The target is a DUF6504 domain-containing protein from Micrococcales, possibly a single domain of it. The binder is a helical minibinder of 83 residues.

Target sequence: MRRCEDAIEVRHDGRPLQFIWRGRLYDVRSVVDHWRERRPWWREVPDTRAVTAADLEGEVWRVEAAAGRSGVLGVYDLAVRGTRWQLVALSD

Starting design: SYNDTFQKYSEQLMAAKNAEEFERVAEKAERYVEGQGSDDAVWNLGGIFSFLRDYFLEKGDPDSRAIAAVAERLAAKQKRKLQ

Here is the predicted structure of the unmutated complex.
Amino acid sequence: MRRCEDAIEVRHDGRPLQFIWRGRLYDVRSVVDHWRERRPWWREVPDTRAVTAADLEGEVWRVEAAAGRSGVLGVYDLAVRGTRWQLVALSD
Amino acid sequence: SYNDTFQKYSEQLMAAKNAEEFERVAEKAERYVEGQGSDDAVWNLGGIFSFLRDYFLEKGDPDSRAIAAVAERLAAKQKRKLQ
């Protein structure tokens, strides 16, 4: 899979349902995997007084998704920390 | 490029402060899509408008609710072009 760090907008309901990436709407067709990912807290701690362990740890959703009805199914890793989502890996 | 142009429009639409600004940007996006002459572009724009309806409804303030109503109407407009 290729790595990237693109901010995305994700519609979700307990799991990702759709996202917009580079102007294209993607429909999530399946969830392949879902795990927690720890990051070094001393590098990424936001300047806020209300930081929890959950705020410092992210989740990653590996999904199969396609852009449009005729789009090729690809695999996408969608990372979320708090309310912010990023596309962090893809194979399309 | 096609994807870059759609990205810029989606960002401008999400940044709209009221329904008037949203509709102004949406009209530009609609003209761009009409110029493409493809069902894929119509589908993508309609999908983005549907996504943004939910995006703005979640915010809950009156301006966002007005934007969501416009987005819903415009999504339906694009969907009708595919029938």

The site on the target comprises strand residues Glu9 to Arg11, Gln18 to Trp21, Arg24 and Leu25, along with loop residues Arg22, Gly23, Gly68 and Arg69. The binder meets it with helices 1 and 3. Every structure and effect reported here comes from computational prediction, not measurement. Each variant is made from and compared with the working design, meaning the best so far.

## Variant 1: F51N

Binder Phe51, in helix 3, lies against target Glu9, Val10, Arg11, Gln18, Ile20 and Leu25. According to the prediction, F51N makes the binder far worse at holding the target. No reliable bound arrangement emerges. A small polar amide probably cannot replace a ring that covers so much of the strand surface.

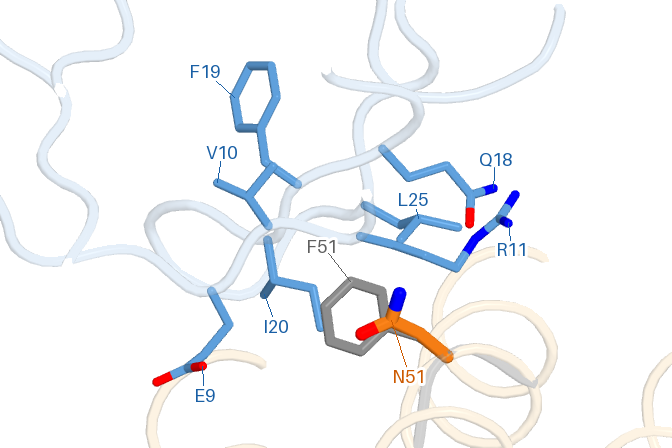
F51N overlaid on the earlier pose, with the old side chain gray, the new one orange, and target residues, including Arg11, Ile20 and Leu25, blue. Throughout, dashed lines are the polar contacts of just the one model drawn; the text counts only contacts that most of the models share.

## Variant 2: I48V

Binder Ile48, in helix 3, only grazes target Ile20, Gly23 and Leu25. Once I48V is introduced, predicted binding weakens. Valine brushes Leu25 alone, and nearby contacts rearrange, with binder Asp40 losing its salt bridge to target Arg24. The missing methyl group may help seat the helices.

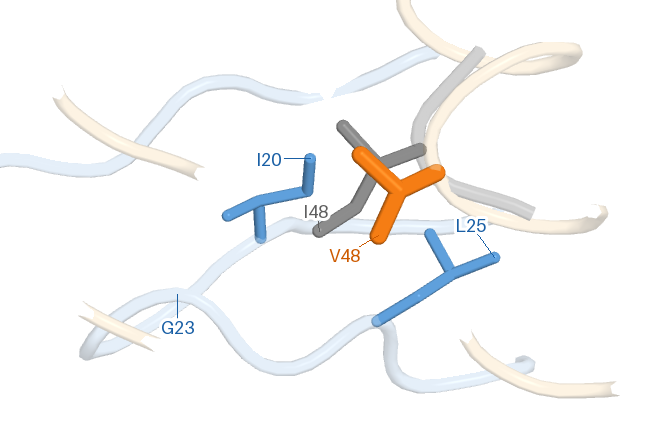
I48V beside target Ile20, Gly23 and Leu25.

## Variant 3: G47L

Binder Gly47, in helix 3, sits just within reach of target Leu25. The G47L variant shows much poorer predicted binding. It cannot be placed on the target with confidence, which suggests that the helix approaches too closely here to leave room for leucine.

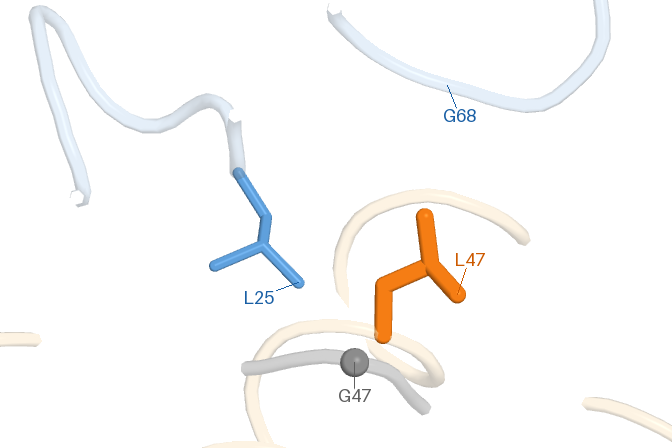
G47L with target Leu25 and Gly68.

## Variant 4: D54E

Binder Asp54, in helix 3, rests against target Arg11. In the model, D54E seems to help binding, and it enters the working design. Glutamate keeps the Arg11 contact, while binder Trp43 gains one with target Leu25. The extra methylene may let the acid sit more comfortably beside the positively charged arginine, although no salt bridge appears.

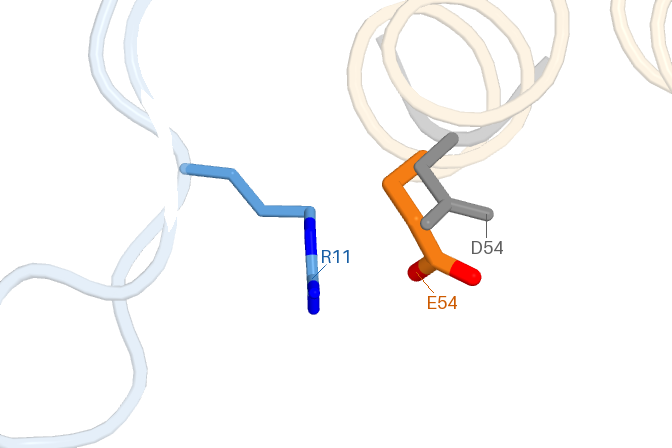
D54E next to target Arg11.

## Variant 5: W43H

Binder Trp43, in helix 3, contacts target Leu25, Gly68 and Arg69. The prediction is that W43H leaves the binder worse at holding the target. Histidine stays against Gly68 and Arg69 but no longer reaches Leu25. Its smaller, more polar ring may cover this loop less effectively.

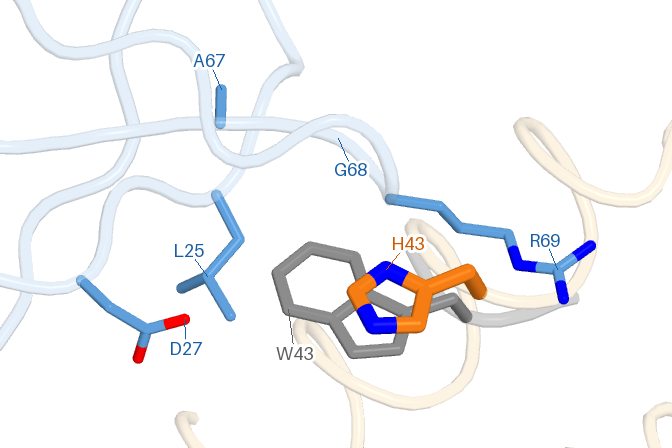
W43H among target residues including Leu25, Gly68 and Arg69.

## Variant 6: Y2W

Binder Tyr2, in helix 1, makes glancing contact with target Arg24. With Y2W in place, modelled binding is neither appreciably tighter nor weaker, so tyrosine stays. Tryptophan settles against Arg24, but binder Asp40 loses its salt bridge to that arginine and binder Trp43 leaves target Leu25. The gain and losses may cancel.

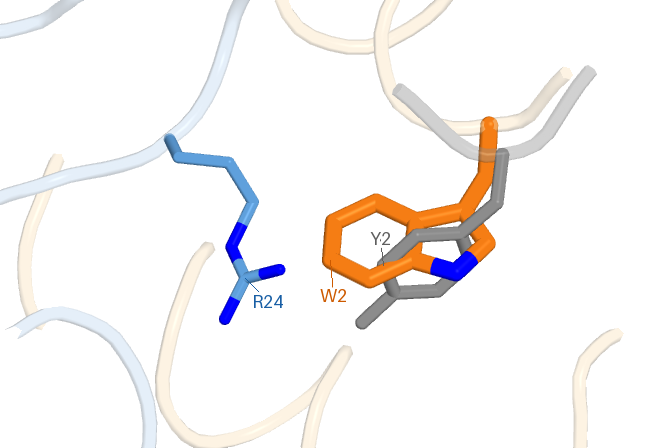
Y2W beside target Arg24.

## Variant 7: I48V with Glu54

In the working design carrying D54E, binder Ile48 presses against target Ile20. The I48V variant shows much poorer computed binding. It has no dependable bound position, consistent with the full length of isoleucine helping to support the interface.

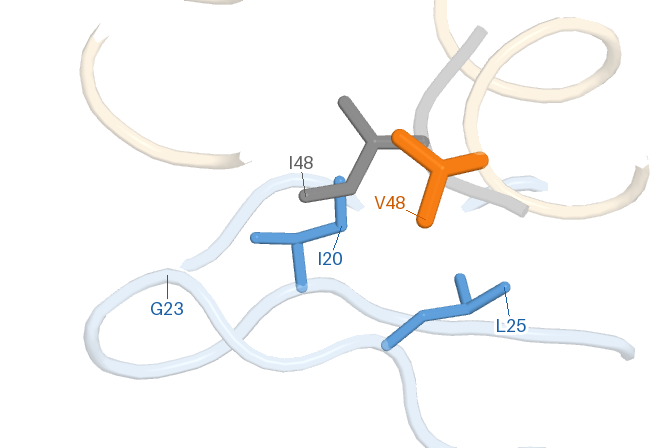
I48V with target Ile20, Gly23 and Leu25.

## Variant 8: W43F

Binder Trp43 spans target Leu25, Gly68 and Arg69. W43F is predicted to help binding and is carried forward. Phenylalanine keeps Gly68 and Arg69, binder Asp39 gains contact with target Arg69, and binder Asn44 stops leaning on target Arg24. Both phenylalanine and histidine give up Leu25, so that loss cannot explain their opposite outcomes. A compact, nonpolar ring seems to suit the loop.

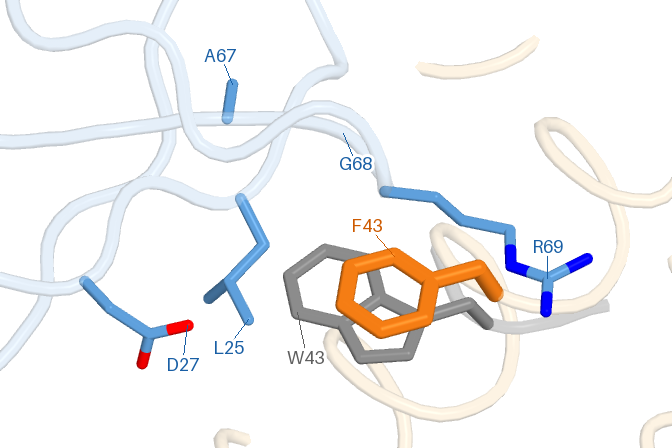
W43F among target residues including Leu25, Gly68 and Arg69.

## Variant 9: D40T

Binder Asp40, in helix 3, forms a salt bridge with target Arg24. According to the prediction, D40T greatly loosens the binder's hold. No trustworthy complex results. Removing a negative charge near target Arg24 and Arg69 is a plausible cause.

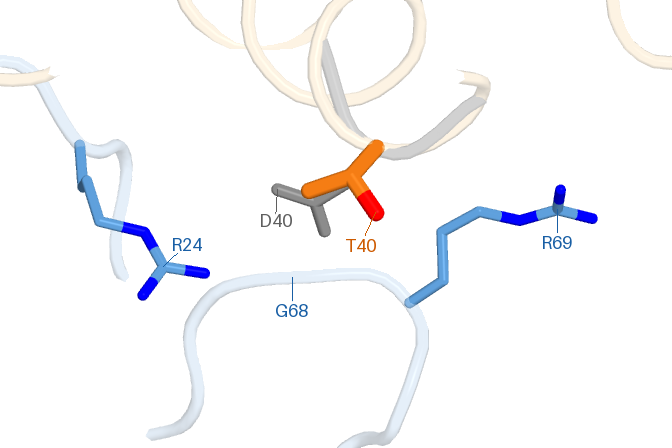
D40T overlaid on the earlier pose, with target Arg24, Gly68 and Arg69.

## Variant 10: I48V with Phe43 and Glu54

Binder Ile48 now lightly touches target Ile20, Gly23 and Leu25. Once I48V is introduced, expected binding becomes far weaker. Valine skims only Leu25 and the binder shifts, with its Asn3 leaving target Arg24 and its Phe6 leaving target Gly23. A residue with little direct contact can apparently still determine how helix 1 meets the target.

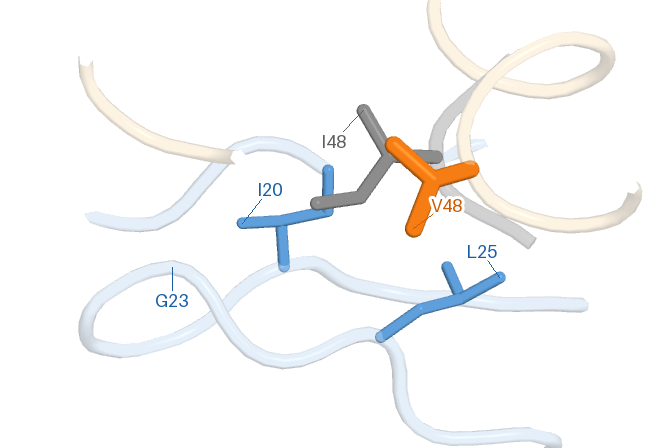
I48V near target Ile20, Gly23 and Leu25.

## Variant 11: N44S

Binder Asn44, in helix 3, hydrogen-bonds to the backbone of target Gly23 and Leu25. The N44S variant shows much poorer modelled binding. Serine finds no lasting contact, the binder shifts, and several helix 1 contacts disappear. Serine is probably too short to reproduce the bonds of the amide, which can act as both donor and acceptor.

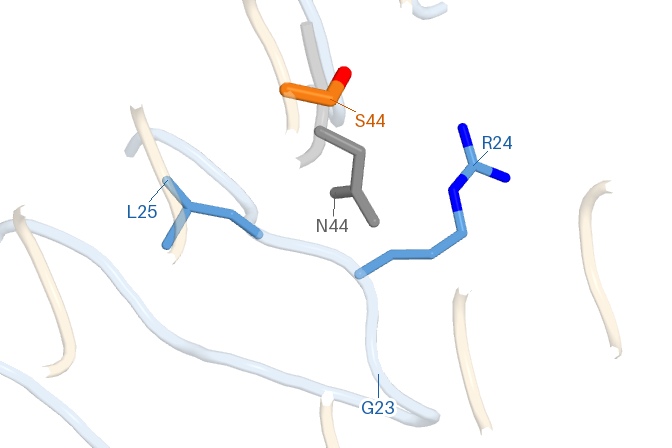
N44S facing target Gly23, Arg24 and Leu25.

## Variant 12: M14D

Binder Met14, in helix 1, lies against target Glu9. In the model, M14D seems to hurt binding. Aspartate puts a negative charge close to that glutamate, and binder Asn3 loses contact with target Arg24. Repulsion and the loss of methionine's packing may both contribute.

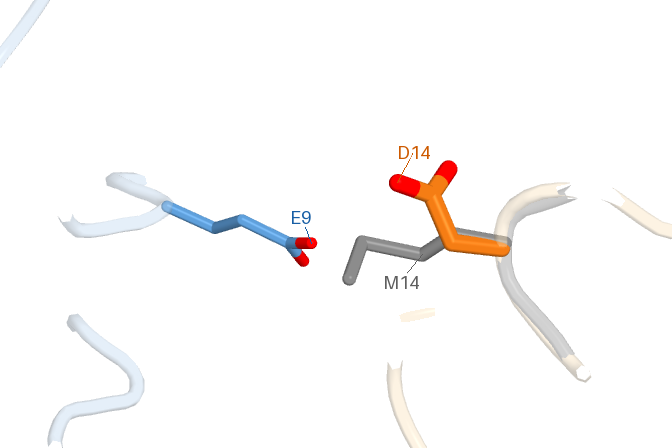
M14D beside target Glu9.

## Variant 13: F51I

Binder Phe51 covers target Glu9 to Arg11, Gln18, Ile20 and Leu25. F51I is predicted to make the binder far worse at holding the target. Isoleucine touches target Glu9, Gln18, Phe19 and Ile20 but misses Val10, Arg11 and Leu25. Hydrophobicity alone appears insufficient where a broad, flat ring fits.

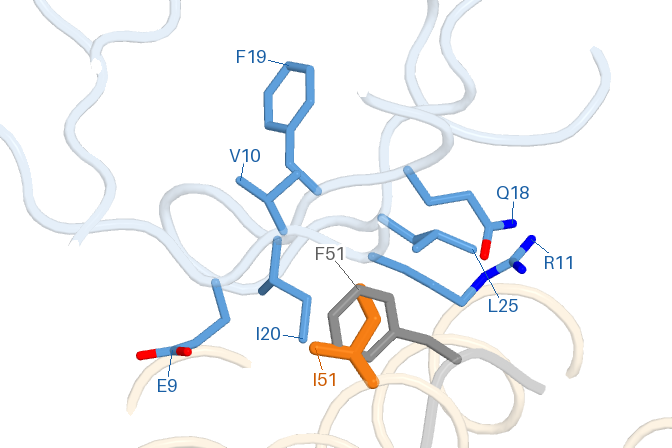
F51I with target Glu9 to Arg11, Gln18 to Ile20, and Leu25.

## Variant 14: D40S

Binder Asp40 pairs its charge with target Arg24. After D40S, computed binding becomes far weaker. As with threonine, the binder's placement is uncertain. Serine is unbranched, so the shared loss of the carboxylate is a likelier cause than threonine's shape.

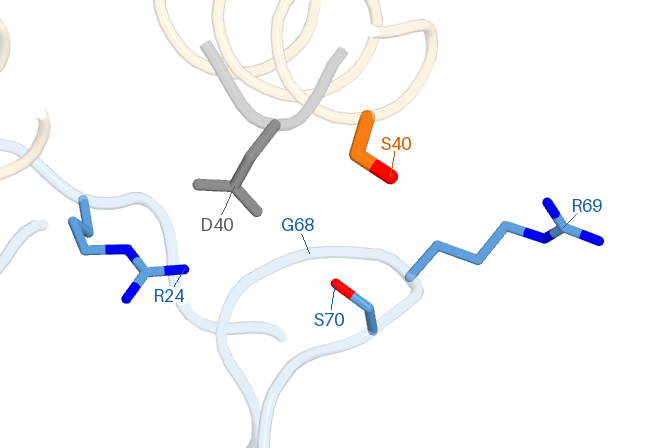
D40S with target Arg24, Gly68, Arg69 and Ser70.

## Variant 15: M14K

Binder Met14 offers target Glu9 an uncharged surface. The M14K variant shows much poorer predicted binding. Lysine does form a salt bridge with Glu9, and packing is added elsewhere, though binder Gln7 loses its hydrogen bond to the backbone of target Gly23. These contacts do not readily explain so large a drop. Together with M14D, the result suggests that either charge is unwelcome here.

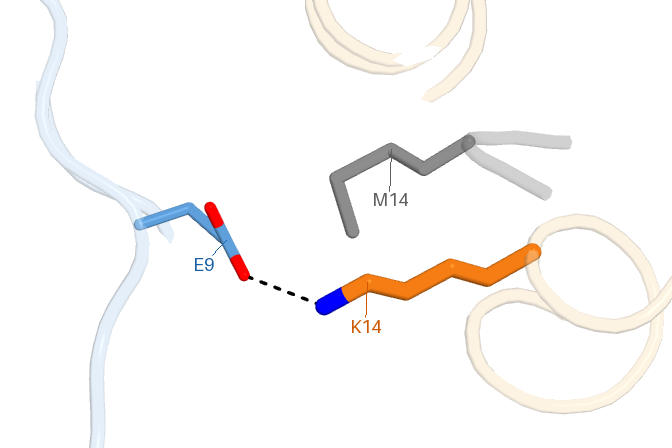
M14K next to target Glu9.

## Variant 16: S10F

Binder Ser10, in helix 1, scarcely reaches target Ile20. S10F seems to help binding in the prediction and joins the working design. The ring lies against target Glu9 and Ile20, and binder Asn44 regains its packing against target Arg24. Phenylalanine probably fills space that serine leaves open over the hydrophobic isoleucine.

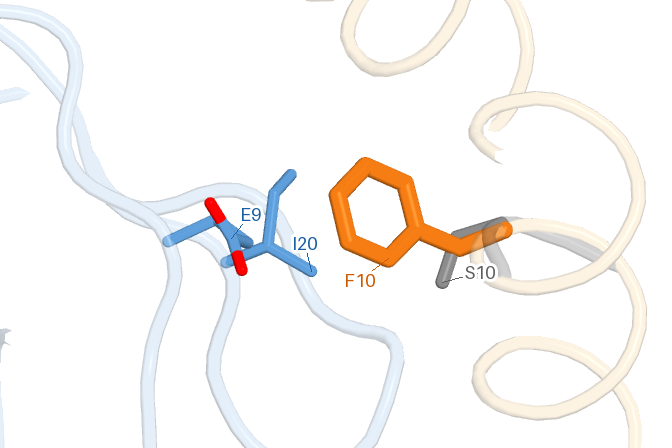
S10F with target Glu9 and Ile20.

## Variant 17: Y2K

Binder Tyr2 still just brushes target Arg24. According to the prediction, Y2K leaves the binder's hold about the same, and the edit is not kept. Lysine makes no persistent contact, and binder Asp40 and Asn44 lose their salt bridge and packing, respectively, with target Arg24. Position 2 looks peripheral. Since Y2W also sheds that bridge without evident cost, the bridge alone may not explain the importance of Asp40.

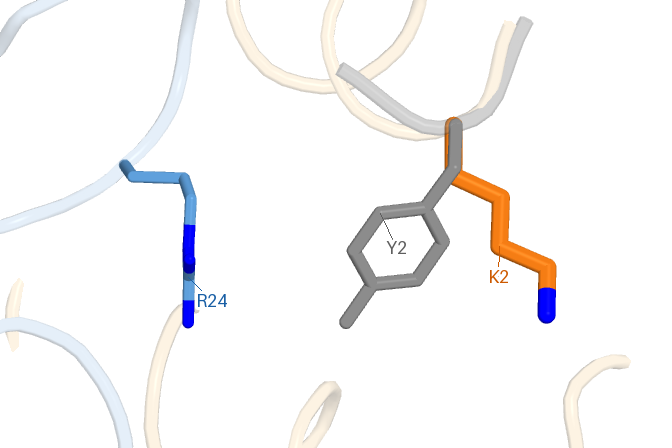
Y2K near target Arg24.

## Variant 18: N44Q

Binder Asn44 bonds to the backbone of target Gly23 and Leu25 and rests on Arg24. Once N44Q is introduced, predicted binding is far weaker. The binder adopts a different pose, in which glutamine keeps the Gly23 bond and lies against target Ile20 and Leu25 without the Leu25 backbone bond. With serine apparently too short and glutamine too long, precise reach seems to matter.

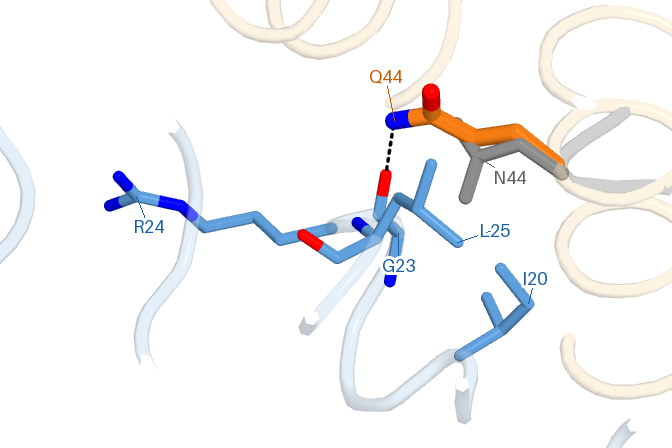
N44Q with the old binder overlaid on the new pose, alongside target Ile20, Gly23, Arg24 and Leu25.

## Variant 19: F51V

Binder Phe51 still sits across target Glu9 to Arg11, Gln18, Ile20 and Leu25. The F51V variant shows much poorer expected binding. No convincing bound arrangement is found. Like asparagine and isoleucine, valine probably lacks the area to span these strands.

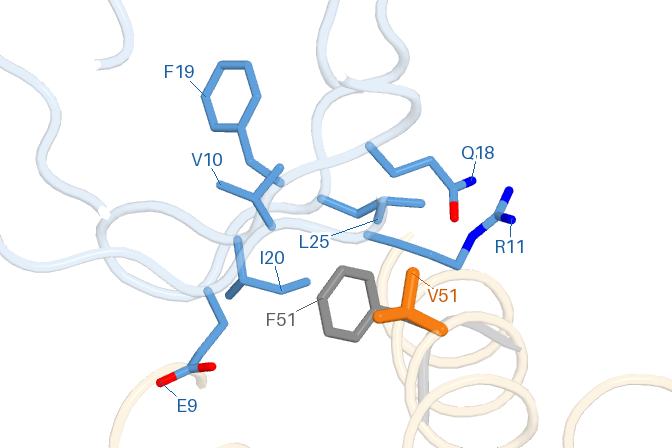
F51V overlaid on the earlier pose, with target residues including Arg11, Ile20 and Leu25.

## The final design

The best design overall is variant 16, which carries D54E, W43F and S10F. It is predicted to bind far better than the start, and its interface is modelled with confidence.

Final sequence: SYNDTFQKYFEQLMAAKNAEEFERVAEKAERYVEGQGSDDAVFNLGGIFSFLREYFLEKGDPDSRAIAAVAERLAAKQKRKLQ

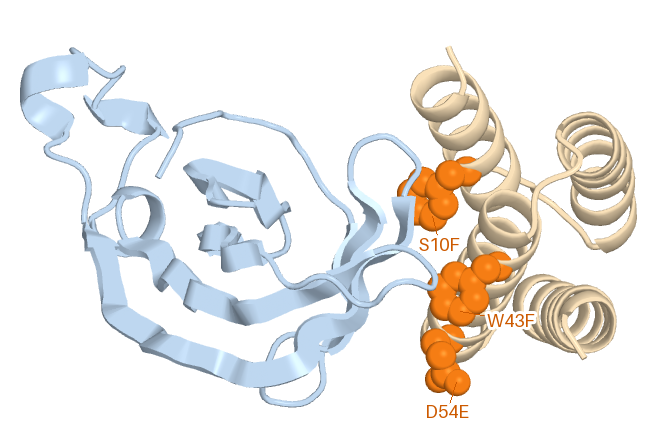
The final complex, with the target pale blue, the binder pale orange, and side chains that differ from the start as orange spheres.

## What this target wants

The predictions favor aromatic cover on the target's strands. Binder Phe51 spans the patch around target Val10, Arg11, Ile20 and Leu25, while binder Phe10 covers target Glu9 and Ile20. Against the target's Gly68 and Arg69 loop, phenylalanine at binder position 43 does better than tryptophan or histidine.

Among polar groups, they favor asparagine at binder position 44, matched to the backbone of target Gly23 and Leu25, and acids facing the arginines: binder Asp40 near target Arg24 and binder Glu54 near target Arg11. Binder Asp39 also pairs with target Arg69, and binder Asn3, Phe6 and Gln7 line target Arg22 to Arg24, although no variant tests those positions.

Close seating appears to depend on binder Gly47 and Ile48, despite their light contacts, and uncharged methionine is preferred at binder position 14. Position 2 tolerates both replacements tried. In the binder, the predictions argue against smaller nonaromatic residues at 51, bulk at 47, shortening at 48, a change of length at 44, loss of the acid at 40, and a charge at 14, even one that forms a salt bridge.